# Design review: an antibody Fv against a Fis family transcriptional regulator

## The starting interface

The starting design was an antibody Fv set against a largely helical, acidic face of a Fis family transcriptional regulator. All structures and outcomes here were predicted rather than measured, and real binding may differ.

Target: MPPNKRNQSQVEQRLIKALTKACETAKKHIEGFVWLTHAADYETFPAGFKVVWVFDTQDNKDFALADGAAGYMVDLTEKALKNADVKVRNVATYVYYDSEEECQRTDSGNWPQRMARKGANRKK

Starting design: VH: QVQLVQSGAEVKKPGASVKVSCKAFGYTFTSHFMHWVRQAPGQGLEWVGWIYPKTGYARYAQKFQGRVTMTRDTSISTAYMELSRLRSDDTAVYYCARVLNVEDGGMDSWGQGTMVTVSS VL: DIQMTQSPSSVSASVGDRVTIACQASQYIYSSLNWYQQRPGKAPQLLIYKATSLQSGVPSRFSGSGSGTDFTLTINSLQPEDFATYYCQQVYSRQPTFGGGTKLEIK

Predicted complex (target, then binder):
């Protein structure tokens, strides 16, 4: 059952705070990681929910993923969601990885547009 | 279309080194991680490491750290794995394998394998 | 290191049978699990990635299930070409590891 609008604002504020802490933690440990963002529509939750971990370059993103950083970032995301009292099944399915370089190349740096398209297909 | 073609079988004595090559066809060699996996006769699969051909950076399994070196030559789309100070338990088929999408780590294309036999 | 335990180590089955193969991780790996098929004398081939996603070109009689620590590969209506050894692989950690394999033999 989705929360009412007052409760939705409180959930969003808790989530922002928790994800900010996760972001600051990860910056200390993951080279090339820059920032983290999320999208949530609490009326249809968890539909459209996503947490995106953004790196400076595609190479640094790919290195981190090949080095197993996805597990670490998923763990941090899960802890942040727990701390914000946001419940989802299979946290990893809502976690995405991207880079400023890729966004600039395909979307001219337009993150709102790029976020709207997040539903990963296997790339070539 | 994607094809990985490895160098031929090698017979080595203990203490020697072996260098196996893996030539890539049908995709952009520098855009995908290349893994090395080995299989001793009658045994399972064992990860050796990966190389990122664009940069040449590599990561090795702890078991092989200090004895394995992975390199590449991007002008001929070829990856190499060199294993030194060989011992009899290094006898195995050595495979190269490409990972299409680093997020899932799936090795979607494999070389045919190179048999390395280490015997006194 | 994360140990991957496969069971059974071997199984005998007939064409047309349904076969299930289990893989258990020594710690929580979410869905960071891939499945491979290896026919005798051949290189492995990717079947399933991310625990449940079917690799392109793999017949729909193959399916993967599970998350966390317990995973299953299912082959429906077994065909002659499916007699092979099957391996799971975790890709959660910096040291990806394979299960010990399950050999599927014709009865």
């Amino acid at each position: 059952m989705p929360p009412n609008k007052r409760n939705q604002s409180q959930v969003e504020q808790r989530l922002i705070k928790a994800l900010t802490k996760a972001c600051e933690t990860a910056k200390k440990h993951i080279e090339g990681f820059v920032w983290l963002t999320h999208a949530a529509d609490y009326e249809t939750f968890p539909a459209g929910f996503k947490v995106v971990w953004v790196f400076d370059t595609q190479d640094n993103k790919d290195f981190a993923l090949a080095d197993g950083a996805a597990g670490y970032m998923v763990d941090l995301t899960e802890k942040a969601l727990k701390n914000a009292d946001v419940k989802v099944r299979n946290v990893a399915t809502y976690v995405y990885y991207d880079s400023e370089e890729e966004c600039q190349r395909t979307d001219s740096g337009n993150w709102p547009q790029r976020m709207a398209r997040k539903g990963a297909n296997r790339k070539k | 279309q994607v094809q990985l073609v490895q160098s031929g079988a090698e017979v080595k004595k203990p203490g020697a080194s072996v260098k196996v090559s893996c030539k890539a066809f049908g995709y952009t060699f520098t855009s995908h991680f290349m893994h090395w996996v080995r299989q001793a006769p009658g045994q399972g699969l064992e990860w050796v490491g990966w190389i990122y051909p664009k940069t040449g950076y590599a990561r090795y399994a702890q078991k092989f750290q200090g004895r394995v070196t992975m390199t590449r030559d991007t002008s001929i789309s070829t990856a190499y794995m060199e294993l030194s100070r060989l011992r009899s338990d290094d006898t195995a088929v050595y495979y190269c394998a490409r990972v299409l999408n680093v997020e899932d780590g799936g090795m979607d294309s494999w070389g045919q394998g190179t048999m390395v036999t280490v015997s006194s | 290191d994360i140990q991957m335990t496969q069971s059974p180590s071997s199984v005998s089955a007939s064409v047309g049978d349904r076969v299930t193969i289990a893989c258990q991780a020594s710690q929580y790996i979410y869905s960071s699990l891939n499945w491979y098929q290896q026919r005798p004398g051949k290189a492995p081939q990717l079947l399933i990635y991310k625990a449940t996603s079917l690799q392109s070109g793999v017949p729909s009689r193959f399916s993967g299930s599970g998350s966390g620590t317990d995973f299953t590969l299912t082959i429906n209506s077994l065909q002659p070409e499916d007699f092979a050894t099957y391996y799971c692989q975790q890709v959660y950690s910096r040291q990806p590891t394979f299960g010990g394999g399950t050999k599927l033999e014709i009865k």

Numbering is sequential along each chain, not by an antibody scheme.

Heavy-chain F33, W50, Y52 and Y57 gathered around target F63 and A66, while CDR-H3 reached target L65, Y97 and R122. Salt bridges joined heavy-chain K54 to target D59, and both heavy-chain R59 and light-chain R94 to target D67. Light-chain Y30 lay against target V74 and hydrogen-bonded to D75 and E78.

## Around target F63 and D75

Carrying heavy-chain Y57P and light-chain S93T, mutant 1 was predicted to bind more strongly than the starting design. Proline in CDR-H2 still rested on target F63, and threonine in CDR-L3 grazed target D67 as well as G68. Heavy-chain T55, L100 and D104 lost their respective contacts with target F63, K124 and R122. These changes did not explain the gain, and neither mutation could be credited alone. Both were carried forward in the new incumbent.

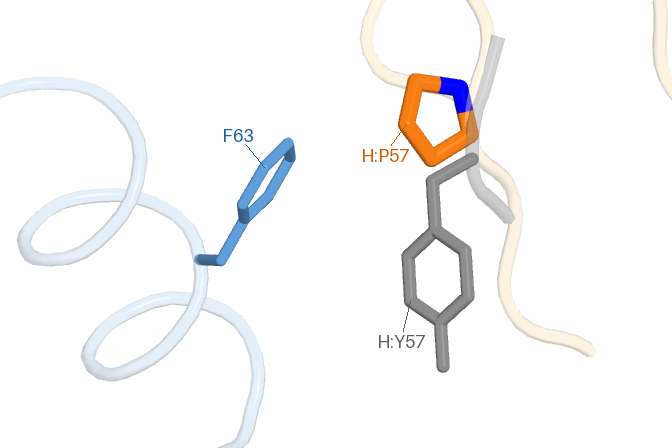
Heavy-chain Y57P beside target F63, with the old side chain gray, the new one orange and target residues blue. In every panel, a dashed line is a polar contact in that particular model; the discussion ignores those that don't recur across predictions.

Mutant 2, heavy-chain F33I with light-chain Y30R, was predicted to reduce affinity sharply compared with the incumbent. In CDR-H1, F33 had covered target D62, F63 and A66; in CDR-L1, Y30 had lain against target V74 and D75, hydrogen-bonding to the latter. The mutant could not be placed reliably, so lost aromatic packing was only a plausible cause.

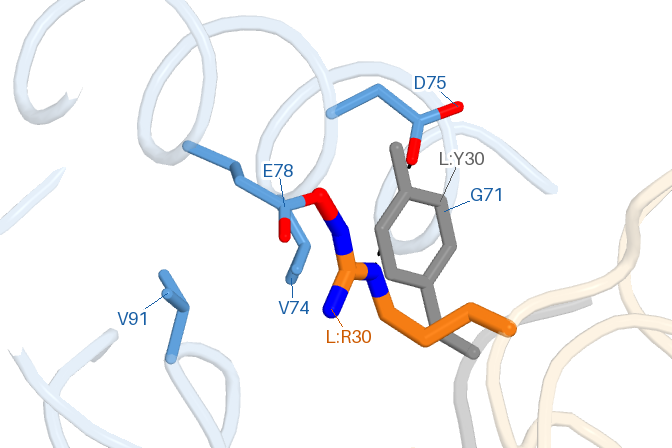
Light-chain Y30R with target G71, V74, D75 and E78.

The computed result for mutant 3, heavy-chain Y52L with light-chain T93P, was much weaker binding. Y52 had touched target F63 and given D59 a hydrogen bond that leucine's side chain cannot make. T93 had only brushed the target, but proline might have distorted CDR-L3. No dependable structure emerged to test either idea.

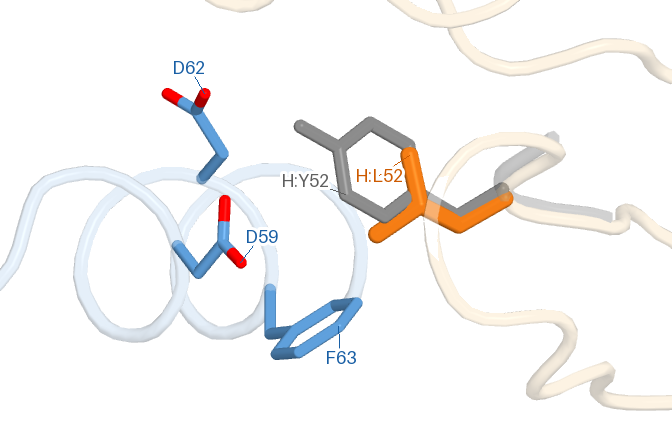
Heavy-chain Y52L, overlaid on the earlier design's pose, with target D59, D62 and F63.

Mutant 4, the heavy-chain P57Y and light-chain P96L variant, lost predicted affinity and was set aside. Tyrosine met target F63 as proline had, and heavy-chain T55 regained that residue, while heavy-chain E103 slipped off target L65. Light-chain position 96 had no lasting target contact before or after. Removing its proline might have loosened CDR-L3, but the mutations' effects were not separated.

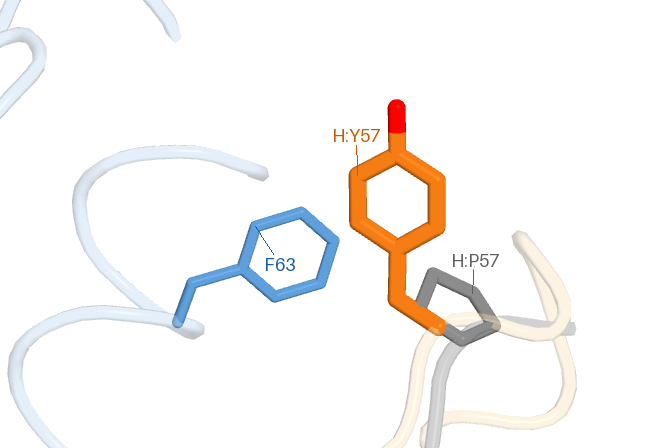
Heavy-chain P57Y next to target F63.

For mutant 5, light-chain Y30R and S31N, the model expected binding to fall steeply. Y30's ring and hydroxyl had engaged target V74 and D75, whereas S31 had only skimmed target N90. The new arrangement was too uncertain to read. Both Y30R mutants fared badly, suggesting that positive charge could not replace tyrosine even beside acidic residues, although Y30R was never tested alone.

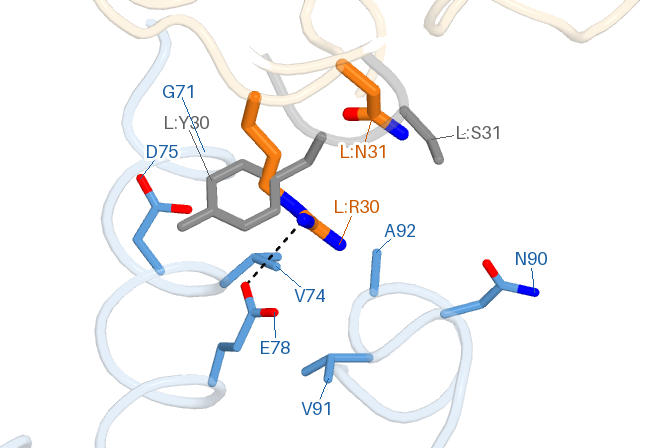
Light-chain Y30R and S31N with target V74, D75, E78 and N90.

## CDR-H2 and CDR-L3

With heavy-chain Y52S and light-chain R94K, mutant 6 was modelled as a stronger binder than the incumbent. Serine gave up the hydrogen bond to target D59 and scarcely reached F63. Lysine stayed against target D67 without arginine's salt bridge. Those losses did not account for the improvement, though less bulky side chains may have let the loops settle better. The pair was carried forward.

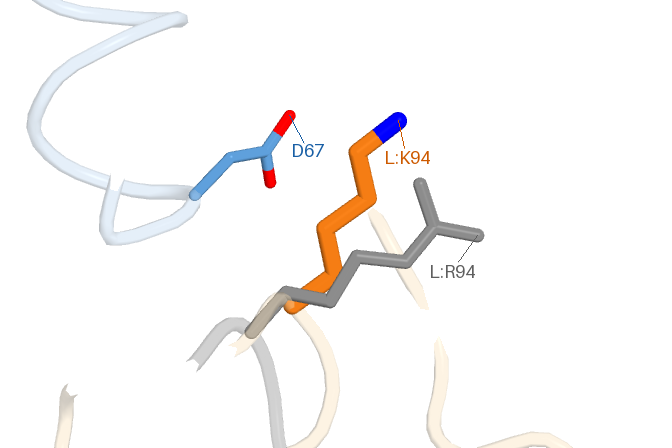
Light-chain R94K beside target D67.

Mutant 7, heavy-chain P57Y alone, was predicted to enhance affinity greatly over that incumbent. Tyrosine kept the contact with target F63, and heavy-chain T55 now packed against target D59 and F63. The hydrogen bond to target D75 passed from light-chain Y30 to Y28. An aromatic ring and a freer backbone plausibly improved the fit around F63. The contrast with mutants 1 and 4 could have reflected their accompanying light-chain mutations, or the arrival of heavy-chain S52 and light-chain K94. This mutant became the incumbent.

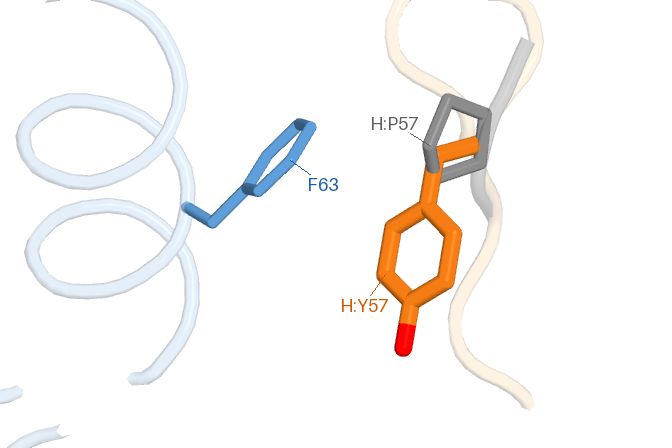
Heavy-chain P57Y with target F63.

Computation gave weaker binding for mutant 8, heavy-chain T55I with light-chain V91Q. Isoleucine retained threonine's contacts with target D59 and F63, and glutamine remained marginal, brushing target A66 in addition to G68. Elsewhere, heavy-chain E103 left target L65 and light-chain Y28 lost its bond to target D75. The larger side chains may have shifted the fit, and neither was kept.

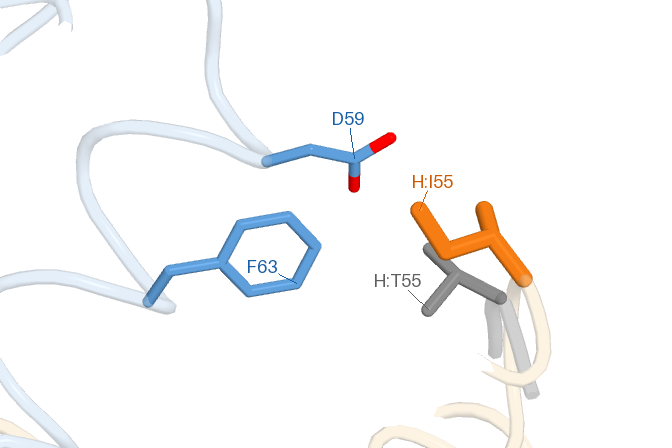
Heavy-chain T55I with target D59 and F63.

## Around target L65, A66 and D67

Mutant 9, the heavy-chain R59Y and E103M variant, suffered a large loss of predicted affinity. R59 had formed a salt bridge with target D67. E103, in CDR-H3, had formed another with target R122 while leaning on L65 and Y97. The model found no trustworthy placement, but both replacements were neutral, making lost charge pairing a reasonable inference.

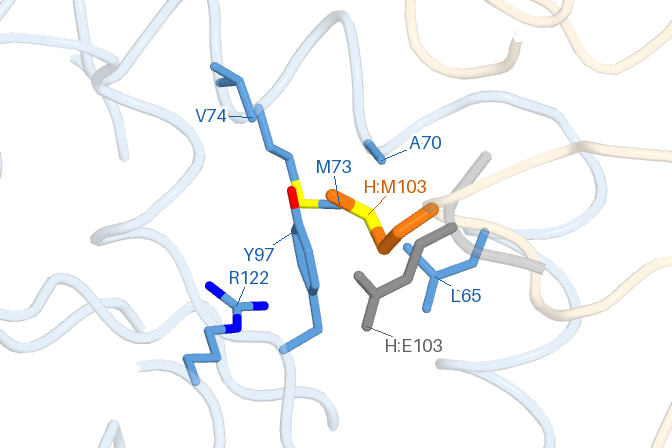
Heavy-chain E103M, overlaid on the earlier design's pose, with target L65, Y97 and R122.

For mutant 10, heavy-chain V102Y with light-chain T93N, binding was expected to fall. Valine had sat against target L65 and A66; tyrosine met D62 and L65 instead. Asparagine, like threonine, made only glancing contact near target D67. Heavy-chain E103 again lost target L65, and light-chain Y28 its bond to target D75. The ring may have been too bulky for valine's place, though it was not tested separately.

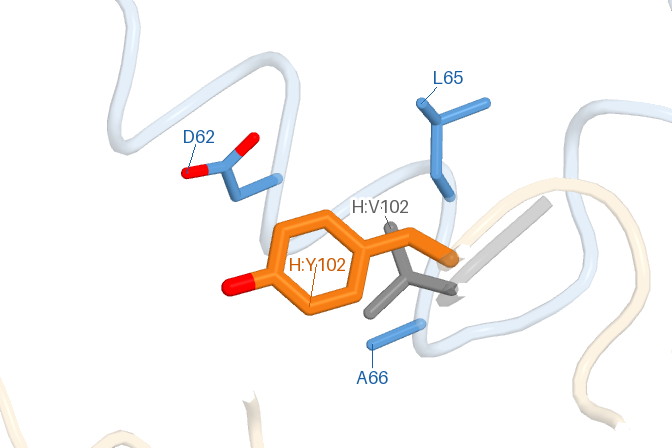
Heavy-chain V102Y with target D62, L65 and A66.

Carrying heavy-chain F33M and W50F, mutant 11 was predicted to be a far weaker binder than the incumbent. The original rings had together covered target D62, F63, A66 and D67, and W50 had hydrogen-bonded to D67. The mutant's position was unresolved. Methionine lacks a flat ring and phenylalanine lacks tryptophan's hydrogen-bond donor, so either could have weakened this patch.

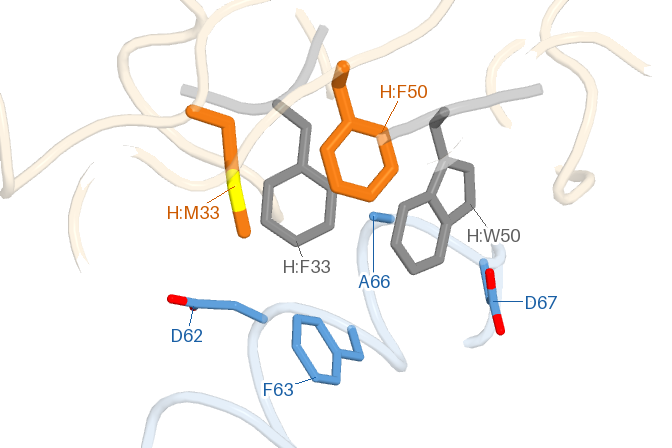
Heavy-chain F33M and W50F with target D62, F63, A66 and D67.

Mutant 12, heavy-chain R59Q with light-chain Y28G, was predicted to reduce affinity severely relative to the incumbent. Glutamine hardly reached target D67 and the salt bridge disappeared, as did heavy-chain W50's hydrogen bond there and heavy-chain T55's contact with target D59. Glycine abandoned target D75, but light-chain Y30 took over that hydrogen bond. This compensation pointed to disruption around D67 as the likelier cause, without isolating it.

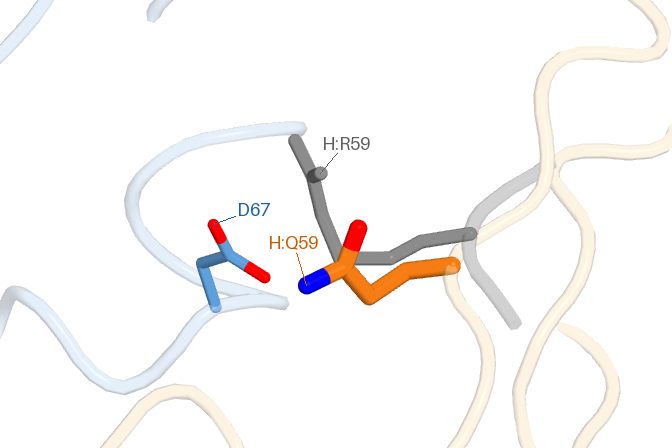
Heavy-chain R59Q beside target D67.

## CDR-L3 at target G71 and Y72

The computed outcome for mutant 13, light-chain Y92H, was weaker binding. Tyrosine had lain across target G71 and Y72, whereas the smaller, more polar histidine held only G71. Light-chain Y28 also lost its hydrogen bond to target D75.

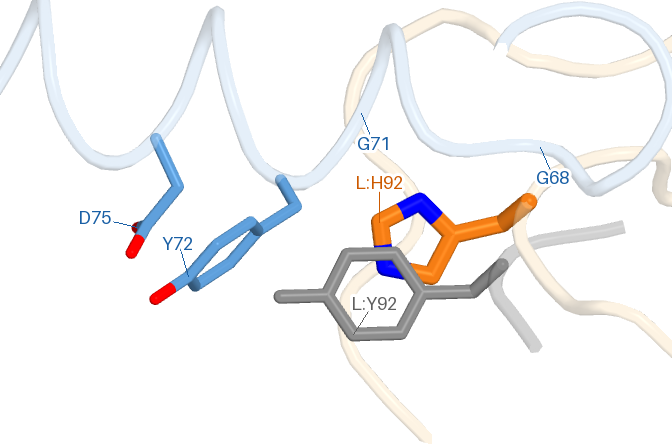
Light-chain Y92H with target G68, G71, Y72 and D75.

Mutant 14, the light-chain Y92T variant, roughly kept its predicted affinity and did not displace the incumbent. Threonine merely grazed target D67 and G68, while light-chain Y30 traded target V74 for Y72. Light-chain Y28's bond to target D75 vanished here too, so its loss alone was unlikely to explain histidine's result. Keeping target Y72 covered may have mattered more.

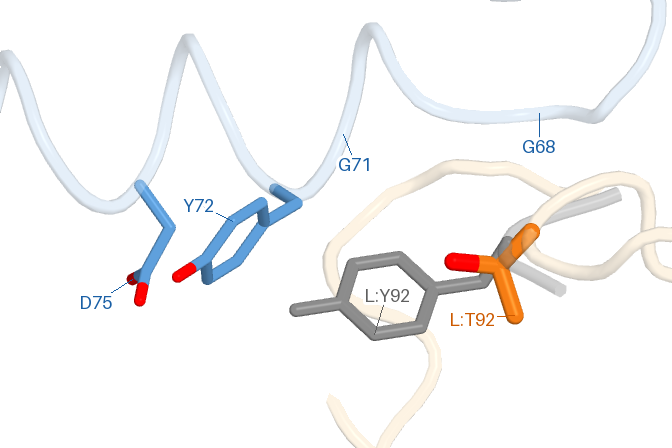
Light-chain Y92T with target G68, G71, Y72 and D75.

## The interface as a whole

Mutant 7 was the best design overall, with a confidently modelled interface and far better predicted binding than the start. It carried heavy-chain Y52S and light-chain S93T and R94K; heavy-chain position 57 had returned to tyrosine.

Final design: VH: QVQLVQSGAEVKKPGASVKVSCKAFGYTFTSHFMHWVRQAPGQGLEWVGWISPKTGYARYAQKFQGRVTMTRDTSISTAYMELSRLRSDDTAVYYCARVLNVEDGGMDSWGQGTMVTVSS VL: DIQMTQSPSSVSASVGDRVTIACQASQYIYSSLNWYQQRPGKAPQLLIYKATSLQSGVPSRFSGSGSGTDFTLTINSLQPEDFATYYCQQVYTKQPTFGGGTKLEIK

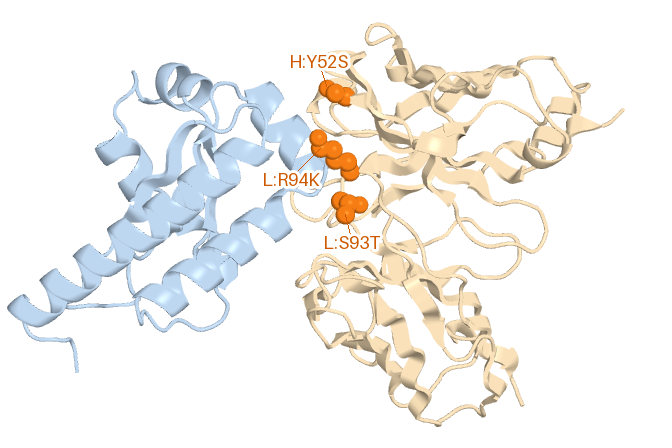
The final complex, with the target pale blue, the binder pale orange and side chains that differ from the start as orange spheres.

The predictions favored aromatic rings at heavy-chain 33, 50 and 57 around target F63 and A66, with compact neighbors at heavy-chain 52, 55 and 102. Complementary charges bordered that patch: heavy-chain K54, R59 and E103 faced target D59, D67 and R122, respectively. Light-chain K94 held target D67 through packing and a backbone-to-backbone hydrogen bond. Light-chain Y30 and Y92 covered the target helix from G71 to D75, with threonine tolerated at 92 but histidine disfavored.

Although the evidence came mostly from paired mutations, the predictions argued against replacing heavy-chain F33 or W50, neutralizing heavy-chain R59 or E103, enlarging heavy-chain T55 or V102, adding or removing proline in CDR-L3, and putting arginine at light-chain 30.